Target, a land plant profilin: MSWQTYVDDHLMCDLGDEQRLTAAAIIGHDGSVWAQSANFPQLKPEEIEGINKDFAEPGTLAPTGLFINGAKYMVIQGEPNAVIRGKKGAGGVTIKKTTMALVFGIYEEPVTPGQCNMVVERLGDYLIESGL

Starting binder, a 74-residue miniprotein: MSEKEKRYLSYFKNWKEFLDEIAKELGFGDEVVVSEERIEDFTEYLVDFGIEDEEEAREMARVILEAWAKYQNQ

Folding the sequences together gives this model.
């Protein structure tokens, strides 16, 4: 299964009631894009660095927020480990770290944070189990 | 201050510019009051956002709401 197939079929899938994530991507830890949806925002190097730092030291994004192509998201870091969740207005983002990559899902209303978390984390957990 | 409380207050630093949106979403109106009802509402908000442990979400909600009320009075 190609990386683009993971994005197209497992992230940008119908979540119910014909609702879909706004954008999704699988990006290597170094910031290289392995696959992305057509409208996925371009991440700046400092934004990737901040994400990686928070995964290494949970809570480092909390005082400053999460930035994706310059857009700021409110961040919560509840449990230690492999997920960063951001919220901006009625939309948000989920970032799941795997062994080799970061899985991104961006949503807007009427998609809920829970729906986004579910599909992103489900794929991320699958990749982790596969050594990826 | 405990390490847990420091962590929760660091979330509040990030949240300051989002407070109006949160107040609107939770129906808090113009004044944030620390009450059990408000804490419960904020706890549900945090759980919906992705905090899996409800007791942790409740403790976080209380700490942040207290900081929010103090911030609003500055």
């Amino acid at each position: 299964m190609s990386w683009q197939t993971y994005v197209d079929d497992h992230l940008m899938c119908d979540l119910g009631d014909e609702q879909r994530l706004t954008a999704a991507a699988i990006i290597g830890h170094d910031g290289s894009v392995w696959a992305q949806s057509a409208n996925f925002p371009q991440l700046k190097p400092e934004e990737i660095e901040g994400i990686n730092k928070d995964f290494a030291e949970p809570g480092t994004l909390a005082p400053t927020g999460l930035f994706i192509n310059g857009a700021k998201y409110m961040v919560i870091q509840g449990e230690p480990n492999a997920v960063i969740r951001g919220k901006k207005g009625a939309g948000g983002v989920t970032i799941k770290k795997t062994t080799m990559a970061l899985v991104f899902g961006i949503y807007e209303e009427p998609v809920t944070p829970g729906q986004c978390n579910m599909v992103v984390e489900r794929l991320g957990d699958y990749l982790i189990e596969s050594g990826l | 201050m405990s390490e847990k409380e420091k962590r929760y207050l660091s979330y509040f630093k990030n949240w300051k510019e989002f407070l109006d949106e949160i107040a609107k979403e939770l129906g808090f109106g113009d004044e944030v009051v620390v009450s059990e009802e408000r804490i419960e509402d904020f706890t549900e908000y945090l759980v919906d956002f992705g905090i899996e442990d409800e007791e942790e979400a409740r403790e976080m909600a209380r700490v942040i709401l207290e900081a929010w009320a103090k911030y609003q009075n500055q």

The site lies across the profilin strands that carry Lys72 to Val75 and Arg85 to Lys88, with nearby loops and helices at its edges. The binder's first helix lies over the target's Ala62, Pro63 and Lys72 to Gln77, while its second helix and the following loop reach Met74, Ile76 and Arg85 to Lys87. All structures and binding effects described here are computed, and none is measured in a laboratory.

The first trial puts leucine in place of Glu21, in the binder's first helix. After this swap, the binder is predicted to show a large loss in affinity relative to the starting design. The glutamate only grazes the target's Gly89, and the leucine variant has no reliable placement on profilin. So light a contact does not explain the loss, and the starting design remains the running best.

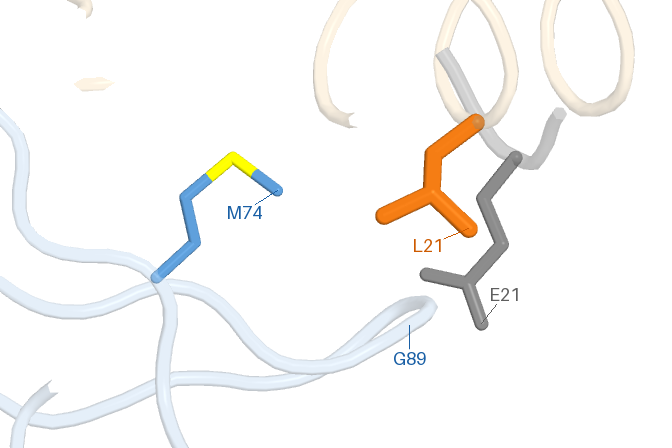
Leucine (orange) in place of the binder's Glu21 (gray), with the target's Met74 and Gly89 (blue). Each close-up shows one of several predicted models, with close polar atoms joined by dashes; some don't hold up in repeat predictions, and the text doesn't count them.

With valine in place of Asn14, in the same helix, the binder likely binds much tighter. The asparagine rests on the target's Ala62 and Pro63 and hydrogen-bonds to the backbone of Gly65 and Val75. Valine gives up those bonds but nestles among Pro63, Thr64, Gly65, Lys72 and Met74, while the binder's Glu21 gains a hydrogen bond to the Gly89 backbone. A compact nonpolar group seems to suit this hollow better than an amide, and the variant becomes the running best.

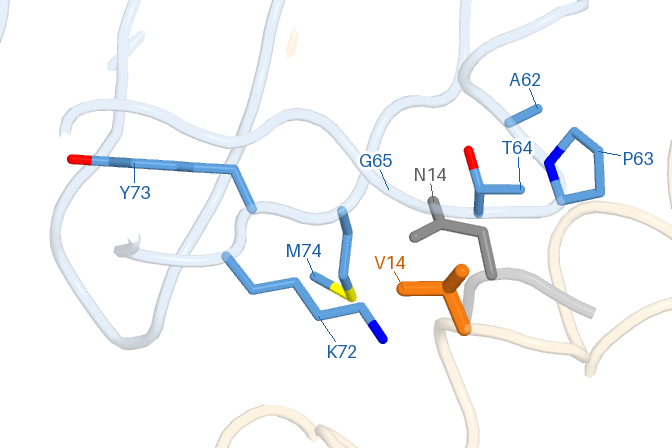
Valine in place of Asn14, with the target's Ala62 to Gly65 and Lys72 to Met74.

For the variant with valine in place of Phe49, in the second helix, predicted affinity improves. The ring lies against the target's Ile76, Arg85, Gly86 and Lys87. Valine keeps Ile76, Lys87 and a backbone hydrogen bond to Asn117, though the binder's Tyr11 slips off Ile76. Lost contacts do not explain a gain, but the smaller side chain may seat more easily. This swap is also carried forward.

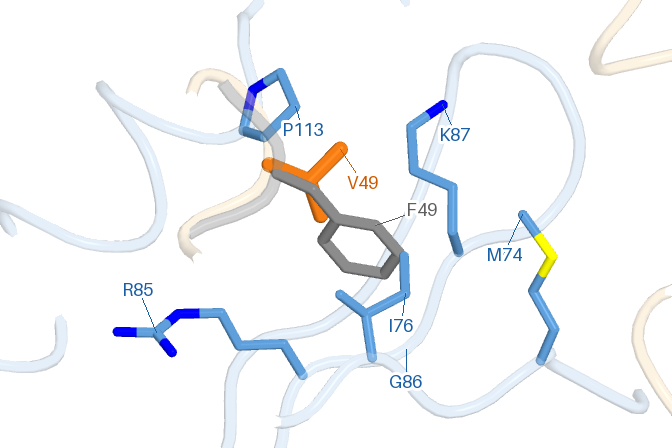
Valine in place of Phe49, with the target's Ile76, Arg85 to Lys87 and Pro113.

With glutamine in place of Trp15, in the first helix, affinity will probably decrease sharply. The tryptophan covers the target's Met74 and Ile76 and hydrogen-bonds to the Val75 backbone. Glutamine can donate a hydrogen bond but lacks the broad ring, and no convincing complex emerges. Trp15 stays.

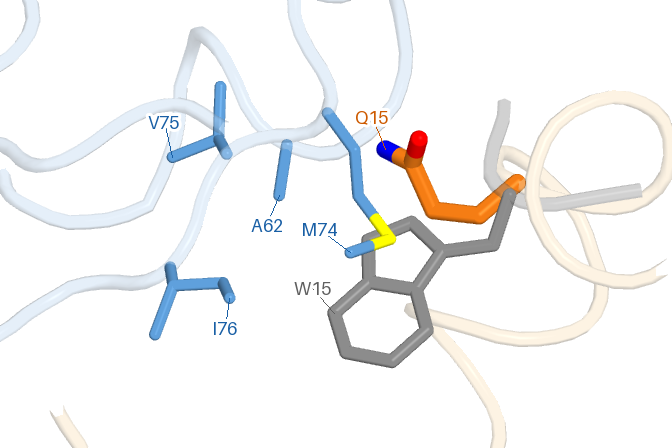
Glutamine in place of Trp15, with the target's Ala62 and Met74 to Ile76.

The variant with asparagine in place of Trp15 also has a far lower predicted affinity than the running best. Its position on the target is again uncertain. This shorter amide presumably cannot cover Met74 and Ile76 either, so it is dropped.

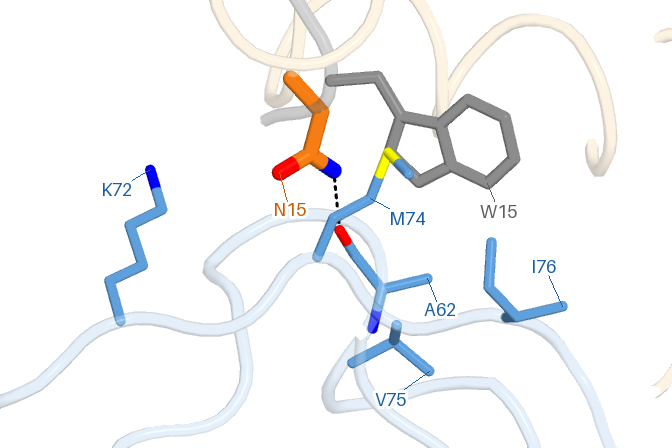
Asparagine in place of Trp15, with the target's Lys72 and Met74 to Ile76.

After a swap to methionine in place of Ile51, in the loop beyond the second helix, the binder is expected to show a gain in affinity. Isoleucine touches the target's Ile76 and Gln77, whereas methionine touches only Gln77. Elsewhere, the binder's Arg7 gains a hydrogen bond to Gln77 and Tyr11 meets Val75. Its Glu56 leaves Gly78 and Glu79, losing a hydrogen bond but escaping a like charge, while Glu52 moves near Glu79. The benefit may come from this wider resettling around a flexible side chain. Met51 joins Val14 and Val49 in the running best.

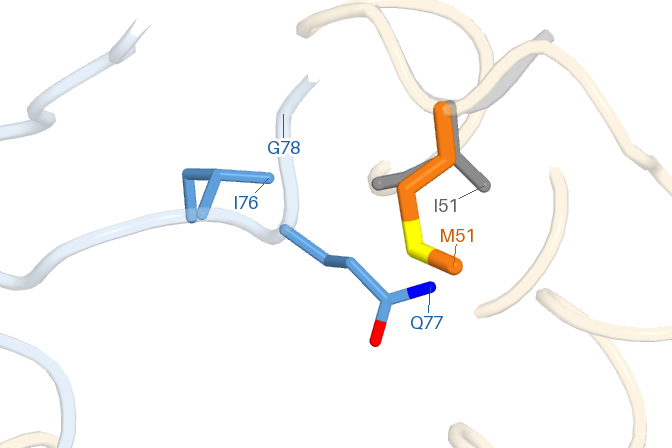
Methionine in place of Ile51, with the target's Ile76, Gln77 and Gly78.

With leucine in place of Trp15, the binder likely binds far more loosely. Leucine reaches the target's Met74 but loses Val75, Ile76 and the hydrogen bond. The binder's Tyr11 and Met51 leave Gln77, and Val49 loses its bond to Asn117, although Glu52 gains a salt bridge with Arg85. Together with the amide variants, this suggests that the position needs the indole's combination of breadth and a hydrogen bond donor. The tryptophan is kept.

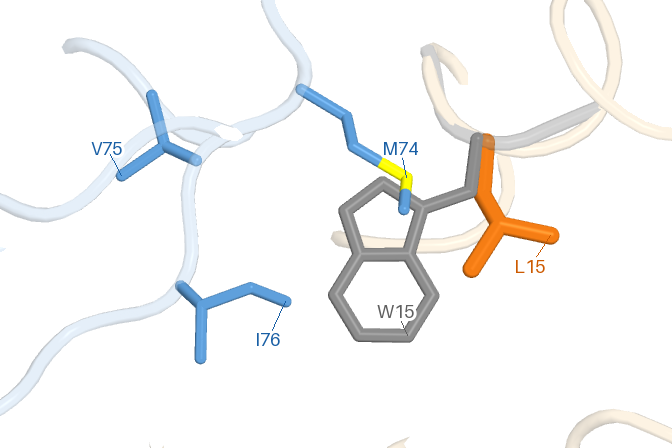
Leucine in place of Trp15, with the target's Met74, Val75 and Ile76.

For the variant with asparagine in place of Glu21, computed affinity declines steeply. Asparagine still touches the target's Gly89 but makes no hydrogen bond to its backbone, perhaps because it is too short. The binder's Glu17 gains packing against Lys72, but Arg7 and Tyr11 lose Gln77, and Tyr11 also leaves Val75. The swap is set aside.

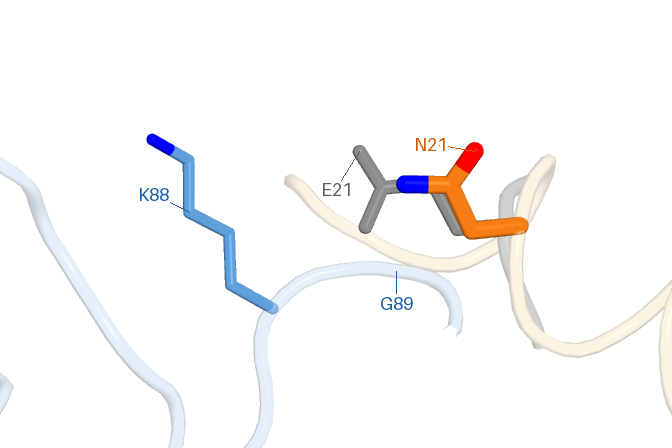
Asparagine in place of Glu21, with the target's Lys88 and Gly89.

With lysine in place of Tyr45, in the second helix, affinity will probably fall a long way. In the running best, this tyrosine merely brushes the target's Met74 and Lys87, yet the variant yields no dependable complex. The contacts say little about why. A positive charge near Lys87 may be unwelcome, or the ring may support the binder's own fold. Tyr45 remains.

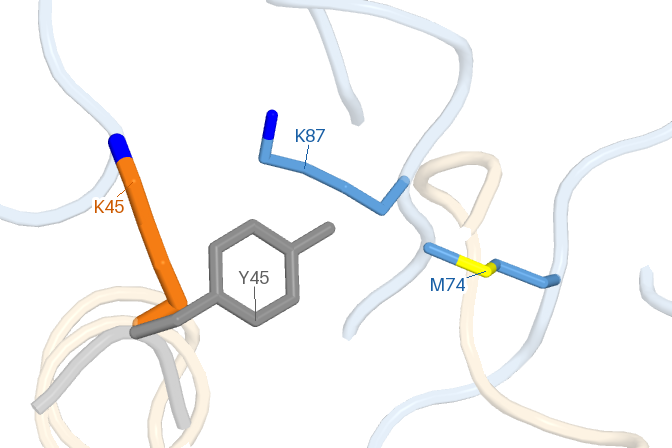
Lysine in place of Tyr45, with the variant laid onto the earlier design's pose beside the target's Met74 and Lys87.

Arginine in place of Ile22, in the first helix, gives a much lower predicted affinity. Isoleucine sits against the target's Met74, and the arginine variant cannot be placed with confidence. A long, charged side chain is probably a poor partner for that nonpolar surface, and the running best is unchanged.

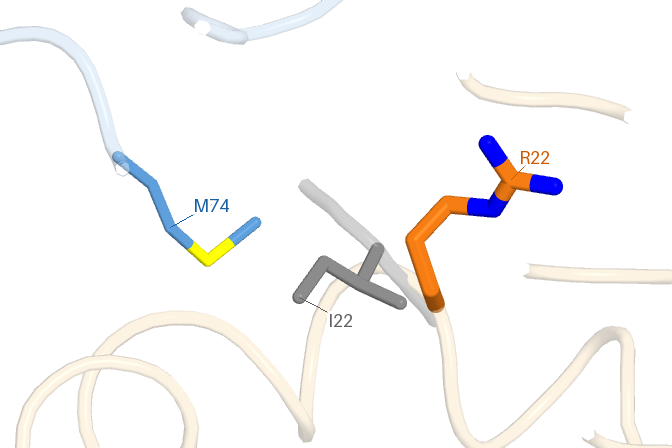
Arginine in place of Ile22, with the target's Met74.

After a swap to serine in place of Gly50, in the loop, the binder is predicted to show a large loss in affinity. Serine keeps the backbone hydrogen bond to the target's Arg85 and adds contact with Ile76. However, the binder's Arg7 and Met51 both lose Gln77, and Glu52 moves away from Glu79. Glycine allows backbone angles that other residues resist, so even a small side chain may distort this turn. Gly50 is retained.

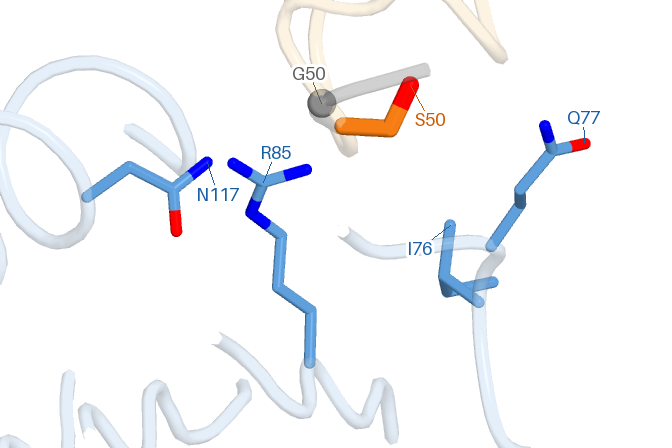
Serine in place of Gly50, with the target's Ile76, Gln77, Arg85 and Asn117.

With aspartate in place of Glu52, in the same loop, the binder likely binds as before. The shorter acid stops resting on the target's Glu79 but remains near its negative charge, and the binder's Val49 loses its bond to Asn117. Neither change seems to matter much here, and the running best keeps Glu52.

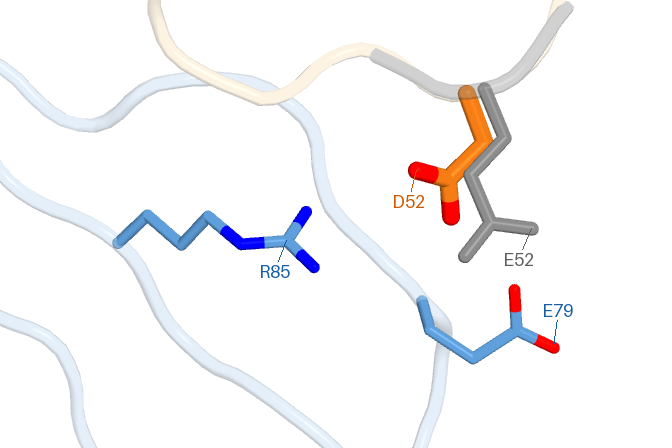
Aspartate in place of Glu52, with the target's Glu79 and Arg85.

For the variant with isoleucine in place of Val14, modelled affinity declines sharply. Isoleucine keeps the target's Pro63, Thr64, Gly65 and Met74 but loses Lys72. The binder's Arg7 and Tyr11 let go of Gln77, and Tyr11 also loses Val75. One extra carbon may overfill the hollow and shift the helix, so valine stays.

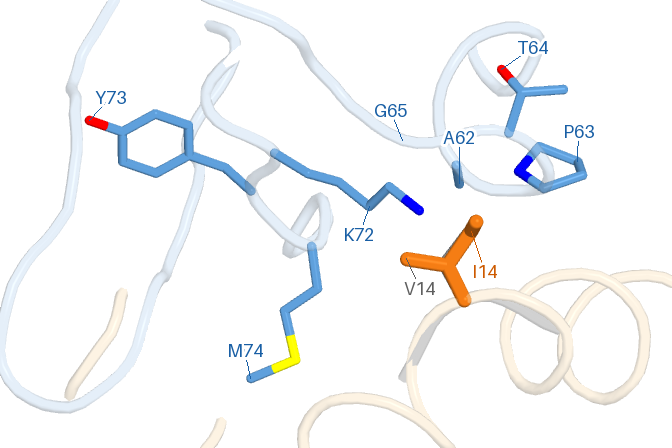
Isoleucine in place of Val14, with the target's Ala62 to Gly65 and Lys72 to Met74.

With phenylalanine in place of Tyr11, in the first helix, affinity will probably stay put. Both rings lie against the target's Ala62, Val75, Ile76 and Gln77, which suggests that the hydroxyl adds little. With nothing gained, Tyr11 is kept.

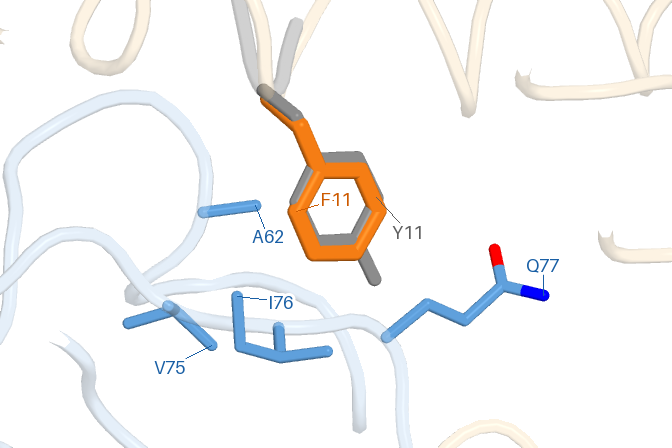
Phenylalanine in place of Tyr11, with the target's Ala62 and Val75 to Gln77.

The variant with methionine in place of Glu25, further along the first helix, has a far lower expected affinity. It trades a salt bridge with the target's Lys87 for contact with Gly89. The binder's Glu17 gains packing on Lys72, but Arg7 loses Gln77 and Tyr11 loses both Val75 and Gln77. The charge pair may help hold the whole helix in position, and the swap is not adopted.

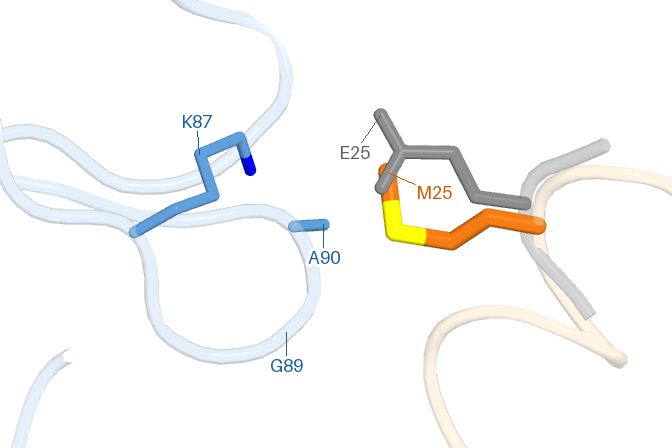
Methionine in place of Glu25, with the target's Lys87, Gly89 and Ala90.

Leucine in place of Glu21, now tried on the running best, is predicted to bring a loss in affinity, though a milder one than on the starting design. Leucine touches the target's Gly89 but cannot hydrogen-bond to it, and the binder's Arg7 loses its bond to Gln77. As with asparagine, the result points to a preference for a long polar side chain. Glu21 stays.

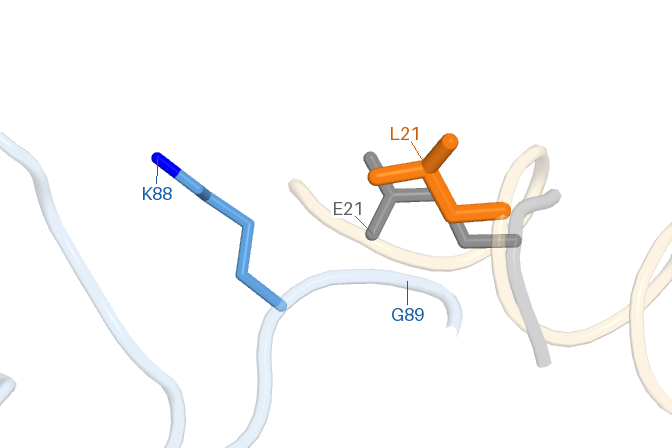
Leucine in place of Glu21, with the target's Lys88 and Gly89.

The best design overall carries valine in place of Asn14, valine in place of Phe49 and methionine in place of Ile51. It is predicted to bind far better than the starting design, and its interface is modelled with confidence.

Final binder: MSEKEKRYLSYFKVWKEFLDEIAKELGFGDEVVVSEERIEDFTEYLVDVGMEDEEEAREMARVILEAWAKYQNQ

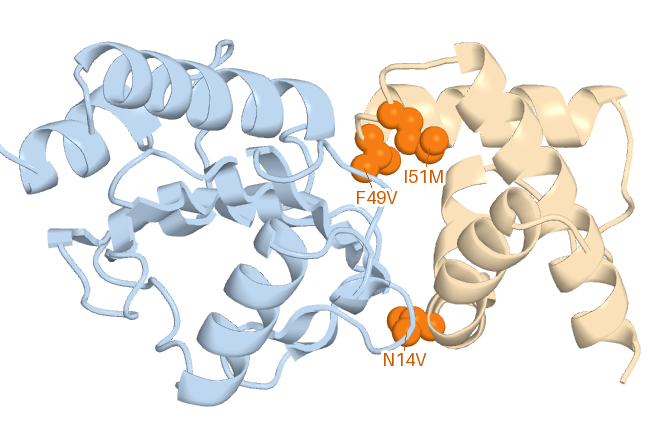
The whole final complex, with profilin in pale blue, the binder in pale orange and the side chains changed from the start as orange spheres.

Against this face of profilin, the predictions favor a closely fitted nonpolar center on the binder's first helix. That means valine at 14 beside the target's Pro63 to Gly65, tryptophan at 15 over Met74 to Ile76, and isoleucine at 22 against Met74. Either tyrosine or phenylalanine serves at 11. The binder's Phe18 also covers Lys72 to Met74, and its Glu17 pairs with Lys72, though neither is varied. At the rim, the predictions favor glutamates at 21 and 25, facing the target's Gly89 backbone and Lys87.

In the binder's second helix and loop, they favor tyrosine at 45, a small valine at 49, glycine at 50 and methionine at 51 against the target's Gln77, with either acid tolerated at 52. They count against shrinking Trp15, enlarging Val14, adding a side chain at 50, removing the acids at 21 or 25, and placing a positive charge at 22 or 45.